A protein surface that mixes oily side chains with charges of both signs sets a binder an awkward problem. Burying the oily parts pays, but any charge buried along with them gives up its water and needs a partner in return. The site considered here, on the acetyltransferase YpeA from Moraxella cuniculi, is such a surface: strands and neighbouring loops where phenylalanines and aliphatic residues lie among glutamates and arginines.

The target sequence: MVVILDGKTACQWHDLLVHLAYLEQSALPDDAWQVGSIKTMLGQFGAAVAVVVAAKPIDGAMRGDCLQGEAATMWLQQSLADNQLSIVAYCLFQVVFETAEIHRIGTHPDYHRRGLATRLMTAVNQSVAAAGAERLLLEVRADNVAAIGLYQRQGFEPIDVREGYYRTDDGQSVDALIMQQRIHD

The binder is a nanobody of 124 residues, which starts as: QVQLQESGGGLVQAGGSLRLSCAASGRTFSDYSTGWFRQAPGKEREFVAAISAKSGKTYDADSVKGRFAISRDNAKNTVYLQMNSLKPEDTAVYYCAAVRYLRFIGSPDRYDYWGQGTQVTVSS

In silico complex, binder last:
Amino acid sequence: MVVILDGKTACQWHDLLVHLAYLEQSALPDDAWQVGSIKTMLGQFGAAVAVVVAAKPIDGAMRGDCLQGEAATMWLQQSLADNQLSIVAYCLFQVVFETAEIHRIGTHPDYHRRGLATRLMTAVNQSVAAAGAERLLLEVRADNVAAIGLYQRQGFEPIDVREGYYRTDDGQSVDALIMQQRIHD
Amino acid sequence: QVQLQESGGGLVQAGGSLRLSCAASGRTFSDYSTGWFRQAPGKEREFVAAISAKSGKTYDADSVKGRFAISRDNAKNTVYLQMNSLKPEDTAVYYCAAVRYLRFIGSPDRYDYWGQGTQVTVSS
């Protein structure tokens, strides 16, 4: 089940932010965003978050593989408060004009190889298309061959390189690869 | 590389109008989204307006919505900021900035190229 939350709502929901920071640490331990960074991003124009719940179908809300809106938000709030769900994957994304961008994406290590990344990307694609996006971008370290391969299998293609964009803790520079997927109606 | 130069600033009475220009040189400017920012003394740079590279879509800050209009002329490699109904609070140095892939519309650190700025002073 994928639930999509508006960034303005999500950035004010402290418990969600803490859960997302936990997922960041679990999925990306060497580069995890903290609560403050997640909150700041989600407060930006056009920001949103998609979450994958390892749980029962949403009762009293919209049915389907991807849900959004007030009823889905309230259901998720109640279900998390009751400790009845786990959020196991996430995508922080943004739509600005005709361009959407994935800023962060991760799956809890215990839930890899279950098609969750594909389901998450399908829901994000549908959401950004509905918001008027014509392309979906992401940045990836040029040395992250595994992630690049994954994104290419999902239909992303390299379109640009930003030399020395990332800096490691030891002061070295790593290029950013800009990848694009066209958004289909 | 893209080089940006602002012009059109000056002194104007409250309620008056100015049009700022951001002239670009260098690479194909039509591939860049452009934003206007302003900075009053002792304050941080504030987002004013942005225009997309390709579609011409715009987004205005709430403080200037309905009074300012951003536009672009790709044939002249120039972006404009039409400022109407000016208020003393609009007094600032105005900066034009550009980036190929706009991600955070109001975040100055996400723009790659900057002009030197032009002063706008609105007298009461």

All structures and outcomes here are computed, and none has been measured. Residues are numbered sequentially along each chain, not by an antibody convention. In each trial a script makes one or more substitutions in the incumbent, the best design so far. At the outset that is the starting nanobody, which the modelling cannot place reliably on the target.

Trial 1 makes T58S+G106E, and the variant is predicted to bind more tightly. It now takes up a defined position, with S58 in CDR2 just reaching the target's F97 and E106 in CDR3 brushing the target's Q44. Such faint contacts hardly explain the gain, and neither substitution can be credited alone. Both are carried forward.

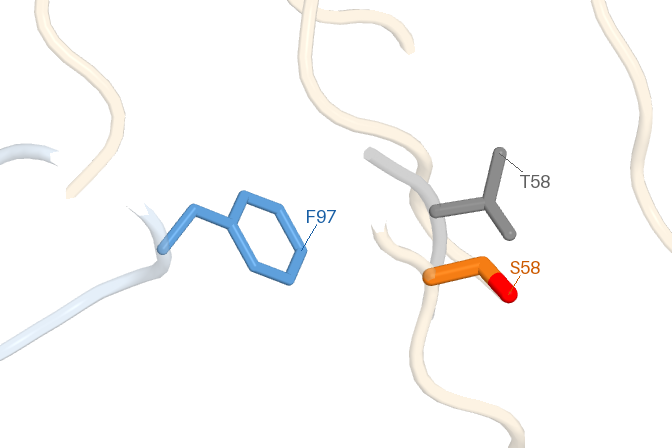
T58S near the target's F97, with the old side chain in gray, the new one in orange and target residues in blue. Here and below, any dashes link polar atoms that lie close in one sampled model; the text counts only contacts that most of the models share.

Trial 2, R103L+R110S, underperforms in silico. In the incumbent, the binder's R103 forms salt bridges with the target's E101 and E139, while its R110 only grazes the target's Y165. With both CDR3 arginines gone, the nanobody has no reliable placement. The lost charge pairing is a likely cause, and the incumbent stays.

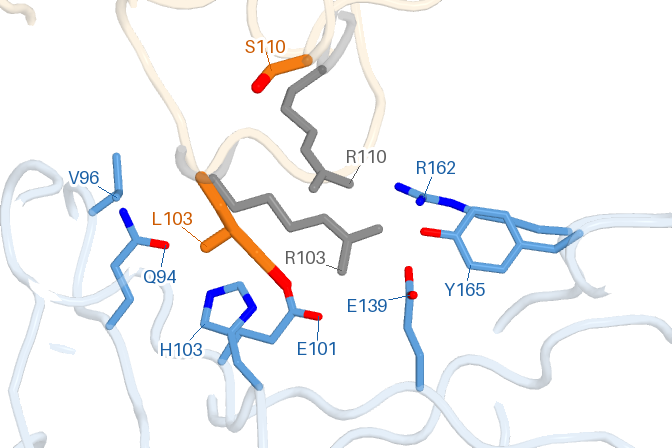
R103L+R110S with the target's E101, H103, E139, R162 and Y165.

In trial 3, F104L+E106A leaves predicted binding about the same. The binder's F104 rests against the target's M41, Q44, Q94 and H103. Leucine keeps Q44 and H103 and makes a backbone hydrogen bond to Q94, while alanine at 106 touches Q44 as lightly as glutamate does. Neither the ring nor the acid appears essential at this stage, but the pair is not adopted.

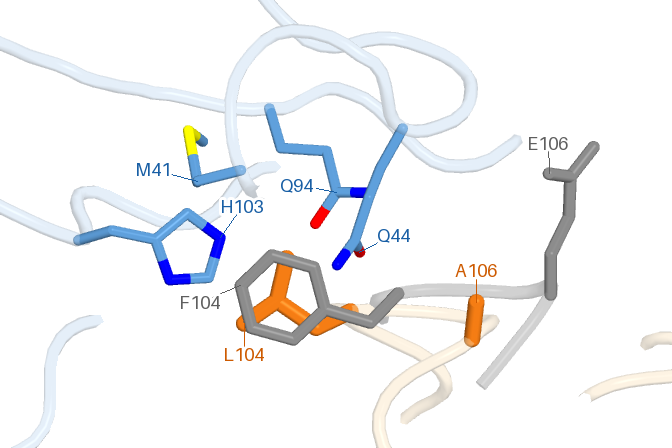
F104L+E106A with the target's M41, Q44, Q94 and H103.

Trial 4 tries R103L+R110L, and the predicted effect is negative. Leucine offers more oily surface at 110 than serine did, yet the binder again fails to settle on the target. Neither leucine can replace the salt bridges from its R103 to the target's E101 and E139, which suggests that hydrophobic bulk is a poor stand-in for charge here.

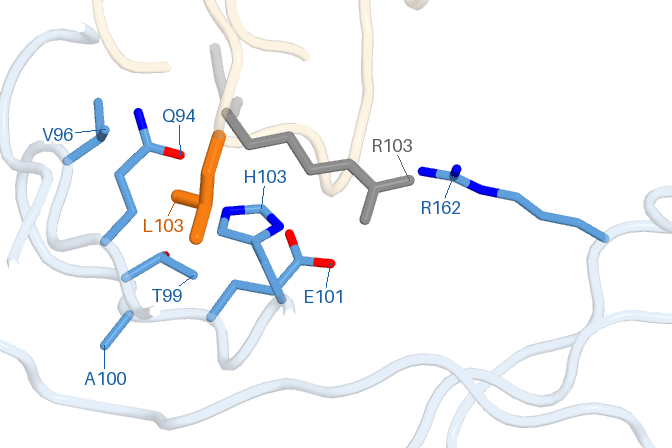
R103L among the target's V96, T99, A100, E101, H103 and R162.

Trial 5 brings K57R+F104A, which is predicted to bind far more tightly and becomes the incumbent. Arginine at 57 lies against the target's F97, as lysine did, and its flat guanidinium group is generally a good partner for an aromatic ring. Alanine at 104 gives up the phenylalanine's close packing and only skims the target's Q44, Q94, V96, E101 and H103. In this design the binder's R110 also reaches the target's E101 and E139. Removing the ring may let CDR3 seat better, though the two substitutions are not tested separately.

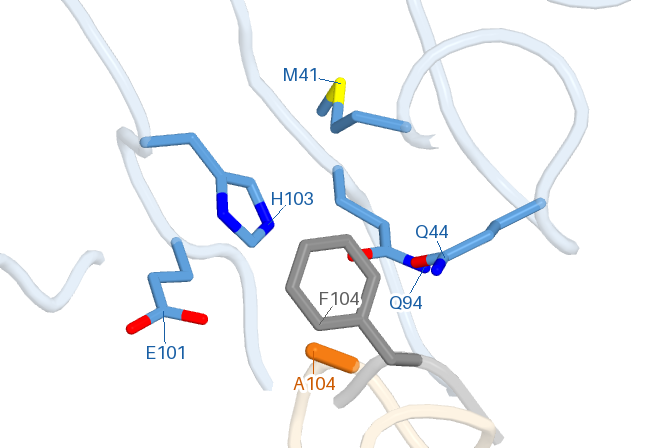
F104A with the target's M41, Q44, Q94, E101 and H103.

With R110H+D112T, trial 6 underperforms badly in silico. The binder's R110 has salt bridges to the target's E101 and E139 and a hydrogen bond to Y165, and the shorter, mostly neutral histidine keeps none of them. The binder's D112 pairs with the target's R162, whereas threonine finds no lasting partner. Charge pairs of both polarities vanish together, so the blame cannot be divided.

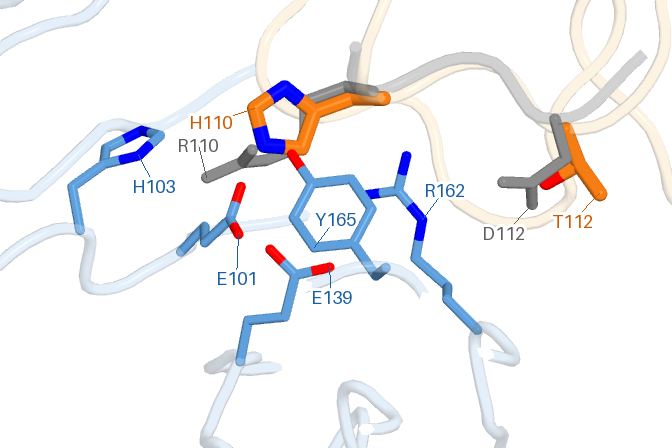
R110H+D112T with the target's E101, H103, E139, R162 and Y165.

Trial 7, L102T, is predicted to bind more weakly. Threonine still meets the target's V96 and F97, but it brings a hydroxyl and less hydrocarbon to an oily patch, which probably suits leucine better. Contacts shift elsewhere too: the binder's D109 loses its hydrogen bonds to the target's R162 and Y165, and new contacts from its R57, Y59 and Y101 do not make up the difference.

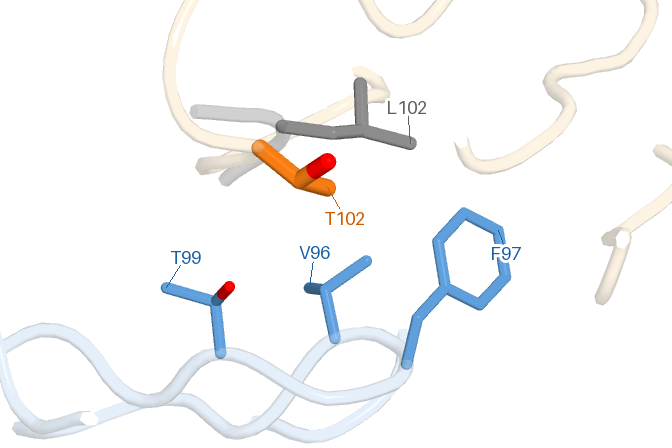
L102T beside the target's V96, F97 and T99.

Y59A, in trial 8, makes little difference to predicted binding. The CDR2 tyrosine leans on the target's F45, and alanine still makes that contact. The aromatic ring therefore seems to add little, although with no gain from removing it, Y59 stays.

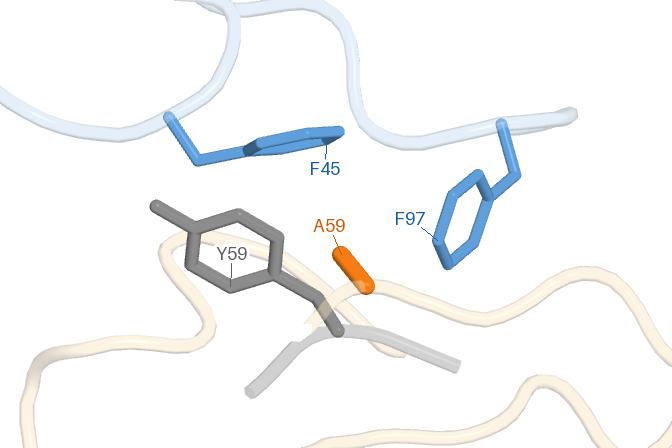
Y59A with the target's F45 and F97.

For trial 9, E106P, the predicted effect is strongly negative. By now the binder's E106 sits against the target's Q44 and hydrogen-bonds to the backbone of F45, while proline keeps only a glancing touch on Q44. The binder's S52, K54 and Y101 also lose contacts, with the target's F97, E98 and R135 respectively. Since alanine was tolerated here in an earlier pair, proline's constraint on the loop may matter as much as the missing hydrogen bond.

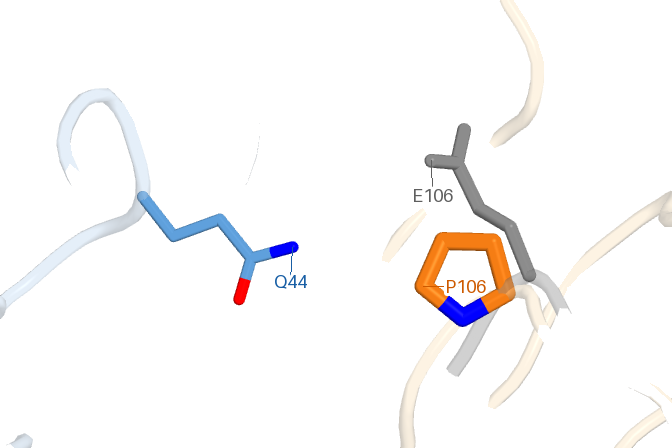
E106P and the target's Q44, with the old binder laid onto the new pose.

Trial 10 makes Y101N and performs about as well as the incumbent in silico. The binder's tyrosine spreads across the target's R135, L137 and I159. Asparagine gives up that packing but hydrogen-bonds to R135. One kind of contact apparently offsets the other, and the tyrosine is retained.

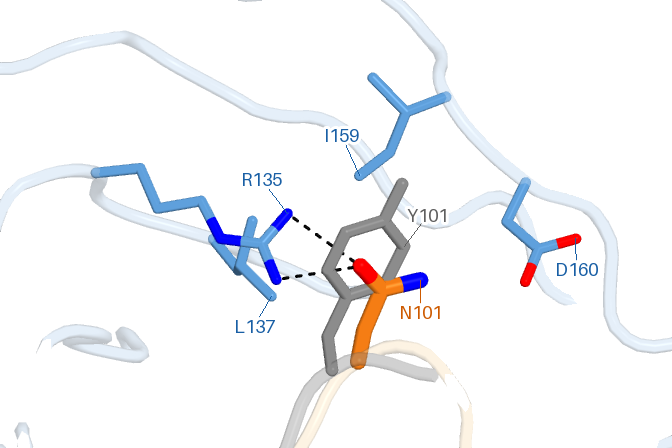
Y101N with the target's R135, L137, I159 and D160.

Trial 11, R103L+R110E, is predicted to bind far more weakly. Both arginines pair with the target's E101 and E139 in the incumbent, and the variant, lacking them, cannot be placed with confidence. Glutamate at 110 might seem a match for the target's nearby R162, but it would also face those two acids. The result suggests that the acids dominate this spot.

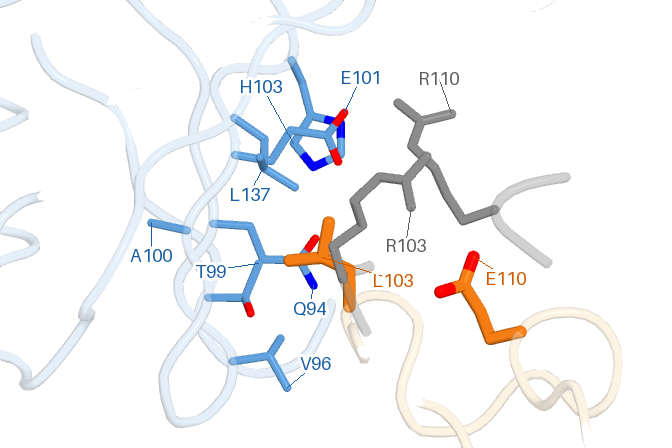
R103L+R110E with the target's Q94, V96, T99, E101, H103 and L137.

Trial 12, I105M, outperforms the incumbent in silico and replaces it. Isoleucine at this CDR3 position contacts the target's F45 and V96, and methionine keeps both while adding F97. Its longer, unbranched side chain plausibly reaches further across the hydrophobic patch, and its sulfur is well suited to aromatic neighbours. As the only substitution, it can take the credit.

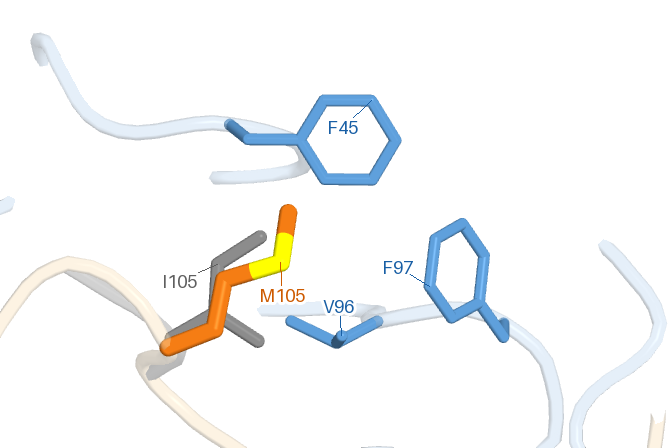
I105M with the target's F45, V96 and F97.

In trial 13, S52Y+Y59L has a large negative predicted effect. The binder's S52 hydrogen-bonds to the target's E98, and tyrosine trades that bond for packing against V96 and F97. Meanwhile the binder's L102 loses the target's F97 and its M105 loses F45, as though the new ring were crowding them. Leucine at 59 still meets F45. Given that position's tolerance of alanine, S52Y is the likelier culprit, though it is not isolated.

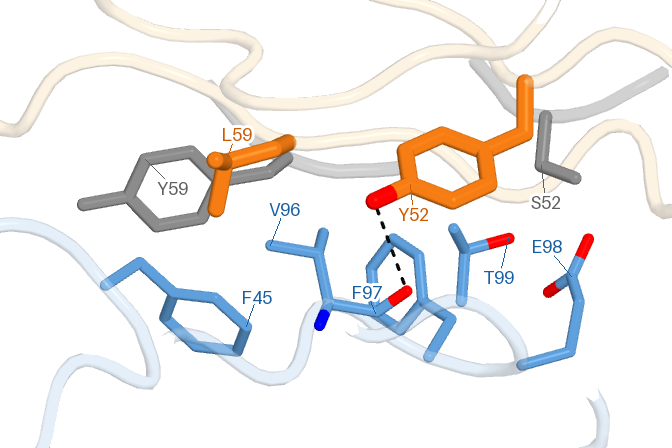
S52Y+Y59L with the target's F45, V96, F97, E98 and T99.

Trial 14 combines K54N+Y111G, and predicted binding is much weaker, with no dependable placement left. The binder's K54 lies along the target's E98 and forms a salt bridge with E134, which neutral asparagine cannot do. The binder's Y111 has only a marginal contact with the target's R162, but glycine there could loosen CDR3 itself. Either change might account for the loss.

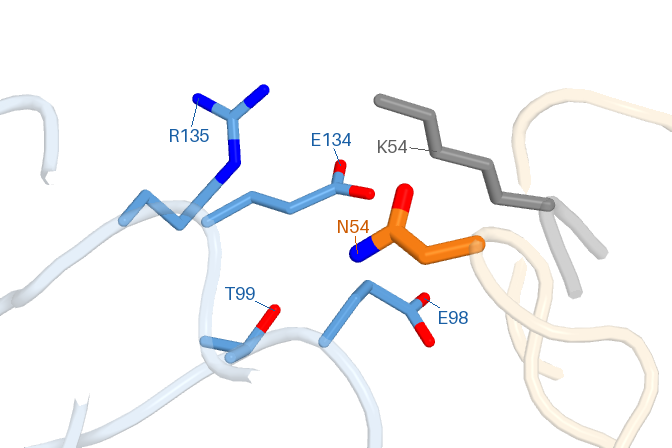
K54N with the target's E98, T99, E134 and R135, the variant laid onto the earlier design's pose.

Trial 15 tests R103L alone, and it underperforms by a wide margin in silico. Leucine does find company, nestling against the target's T99, A100, E101 and L137, but the salt bridges to E101 and E139 are gone. The binder's M105 also loses the target's V96 and F97, and its D109 loses the hydrogen bond to Y165. This isolates the value of R103, which appears both to satisfy the acids and to hold the rest of the loop in position.

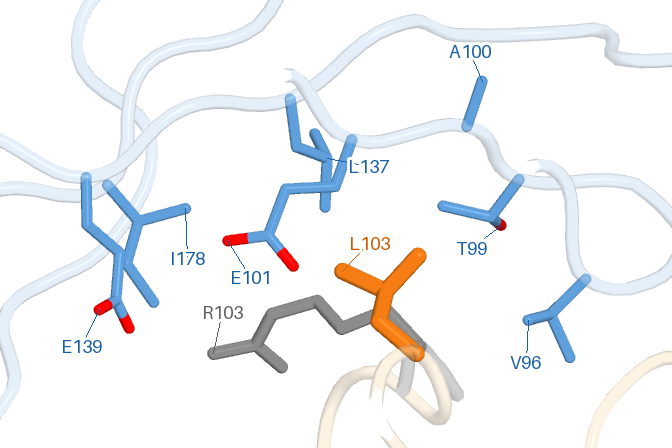
R103L with the target's V96, T99, A100, E101, L137, E139 and I178.

The predicted effect of S55N, in trial 16, is about neutral. Asparagine hydrogen-bonds to the target's E98 just as serine does. The binder's S52 loses its own bond to E98, while its R110 picks up a salt bridge with the target's E139. Either small polar residue seems to serve, and S55 remains.

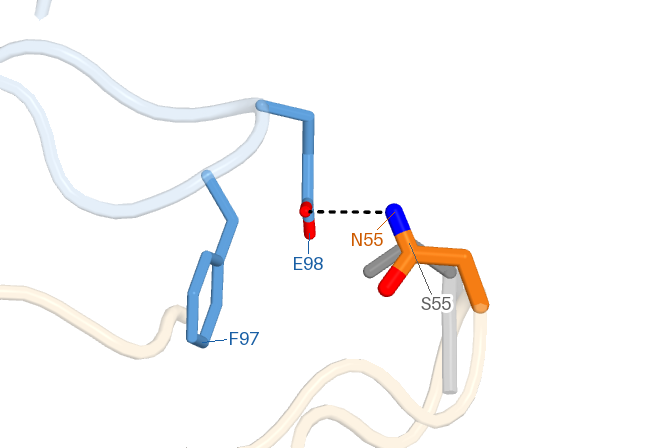
S55N beside the target's F97 and E98.

Trial 17, Y59S+L102K, is predicted to bind much more weakly. The incumbent's Y59 covers the target's F45 and its L102 covers V96 and F97, whereas the variant has no well-defined position at all. Shrinking 59 cost little before, and even threonine hurt at 102, so suspicion falls mainly on the lysine, whose charge would face a hydrophobic patch.

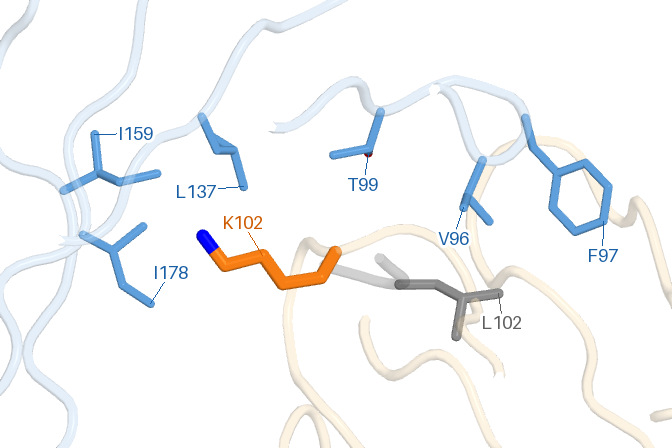
L102K with the target's V96, F97, T99, L137, I159 and I178, the variant laid onto the earlier design's pose.

Trial 18 restores two starting residues with R57K+E106G, and it underperforms in silico. Lysine still lies against the target's F97, but glycine only brushes Q44 and lacks the glutamate's hydrogen bond to the F45 backbone. That lost bond is the more visible explanation, although a more flexible loop or the change at 57 could contribute.

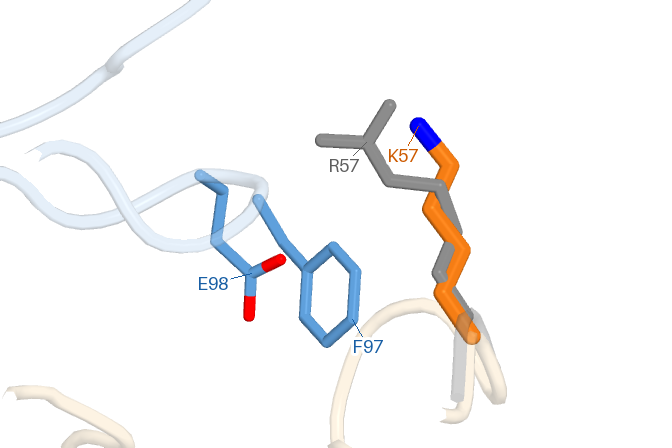
R57K with the target's F97 and E98.

The best design is thus the incumbent from trial 12, carrying K57R+T58S+F104A+I105M+G106E. It is predicted to bind far more tightly than the starting nanobody, and its interface is modelled with confidence.

Its sequence: QVQLQESGGGLVQAGGSLRLSCAASGRTFSDYSTGWFRQAPGKEREFVAAISAKSGRSYDADSVKGRFAISRDNAKNTVYLQMNSLKPEDTAVYYCAAVRYLRAMESPDRYDYWGQGTQVTVSS

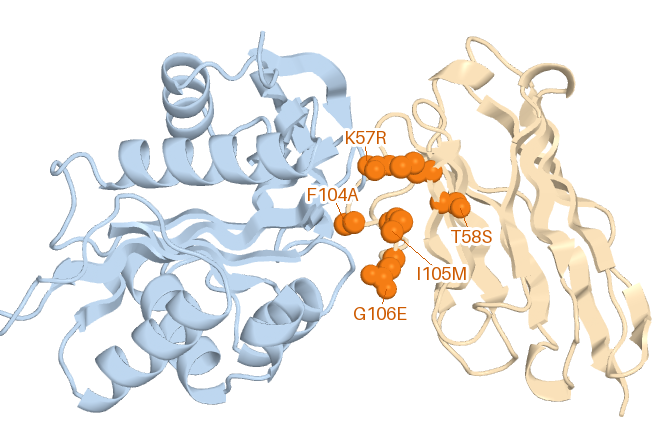
The final complex, with the target in pale blue, the binder in pale orange and the side chains that differ from the start as orange spheres.

The predictions favor, above all, positive charge facing the target's E101 and E139. The binder's R103 is the best-supported case, with R110 alongside it pairing with E101, and both are favored despite the nearby target R162. That arginine is met by the binder's D112 and the backbone of D109. In CDR2, K54 pairs with the target's E134, while the small polar S52 and S55 hydrogen-bond to E98. The evidence for R110, D112, K54 and S52 comes only from paired substitutions.

On the target's F45, V96 and F97, the predictions favor aliphatic side chains with enough reach, namely leucine at binder position 102 and methionine at 105, with R57 against F97. The best design also has a small residue at 104 and a glutamate at 106 that bonds to the target's F45 backbone. Binder positions 55, 59 and 101 look more forgiving, accepting asparagine, alanine and asparagine respectively. The things to avoid are trading the CDR3 arginines for oily or acidic residues, putting polarity or charge at 102, placing proline at 106 and, probably, crowding position 52 with a large ring.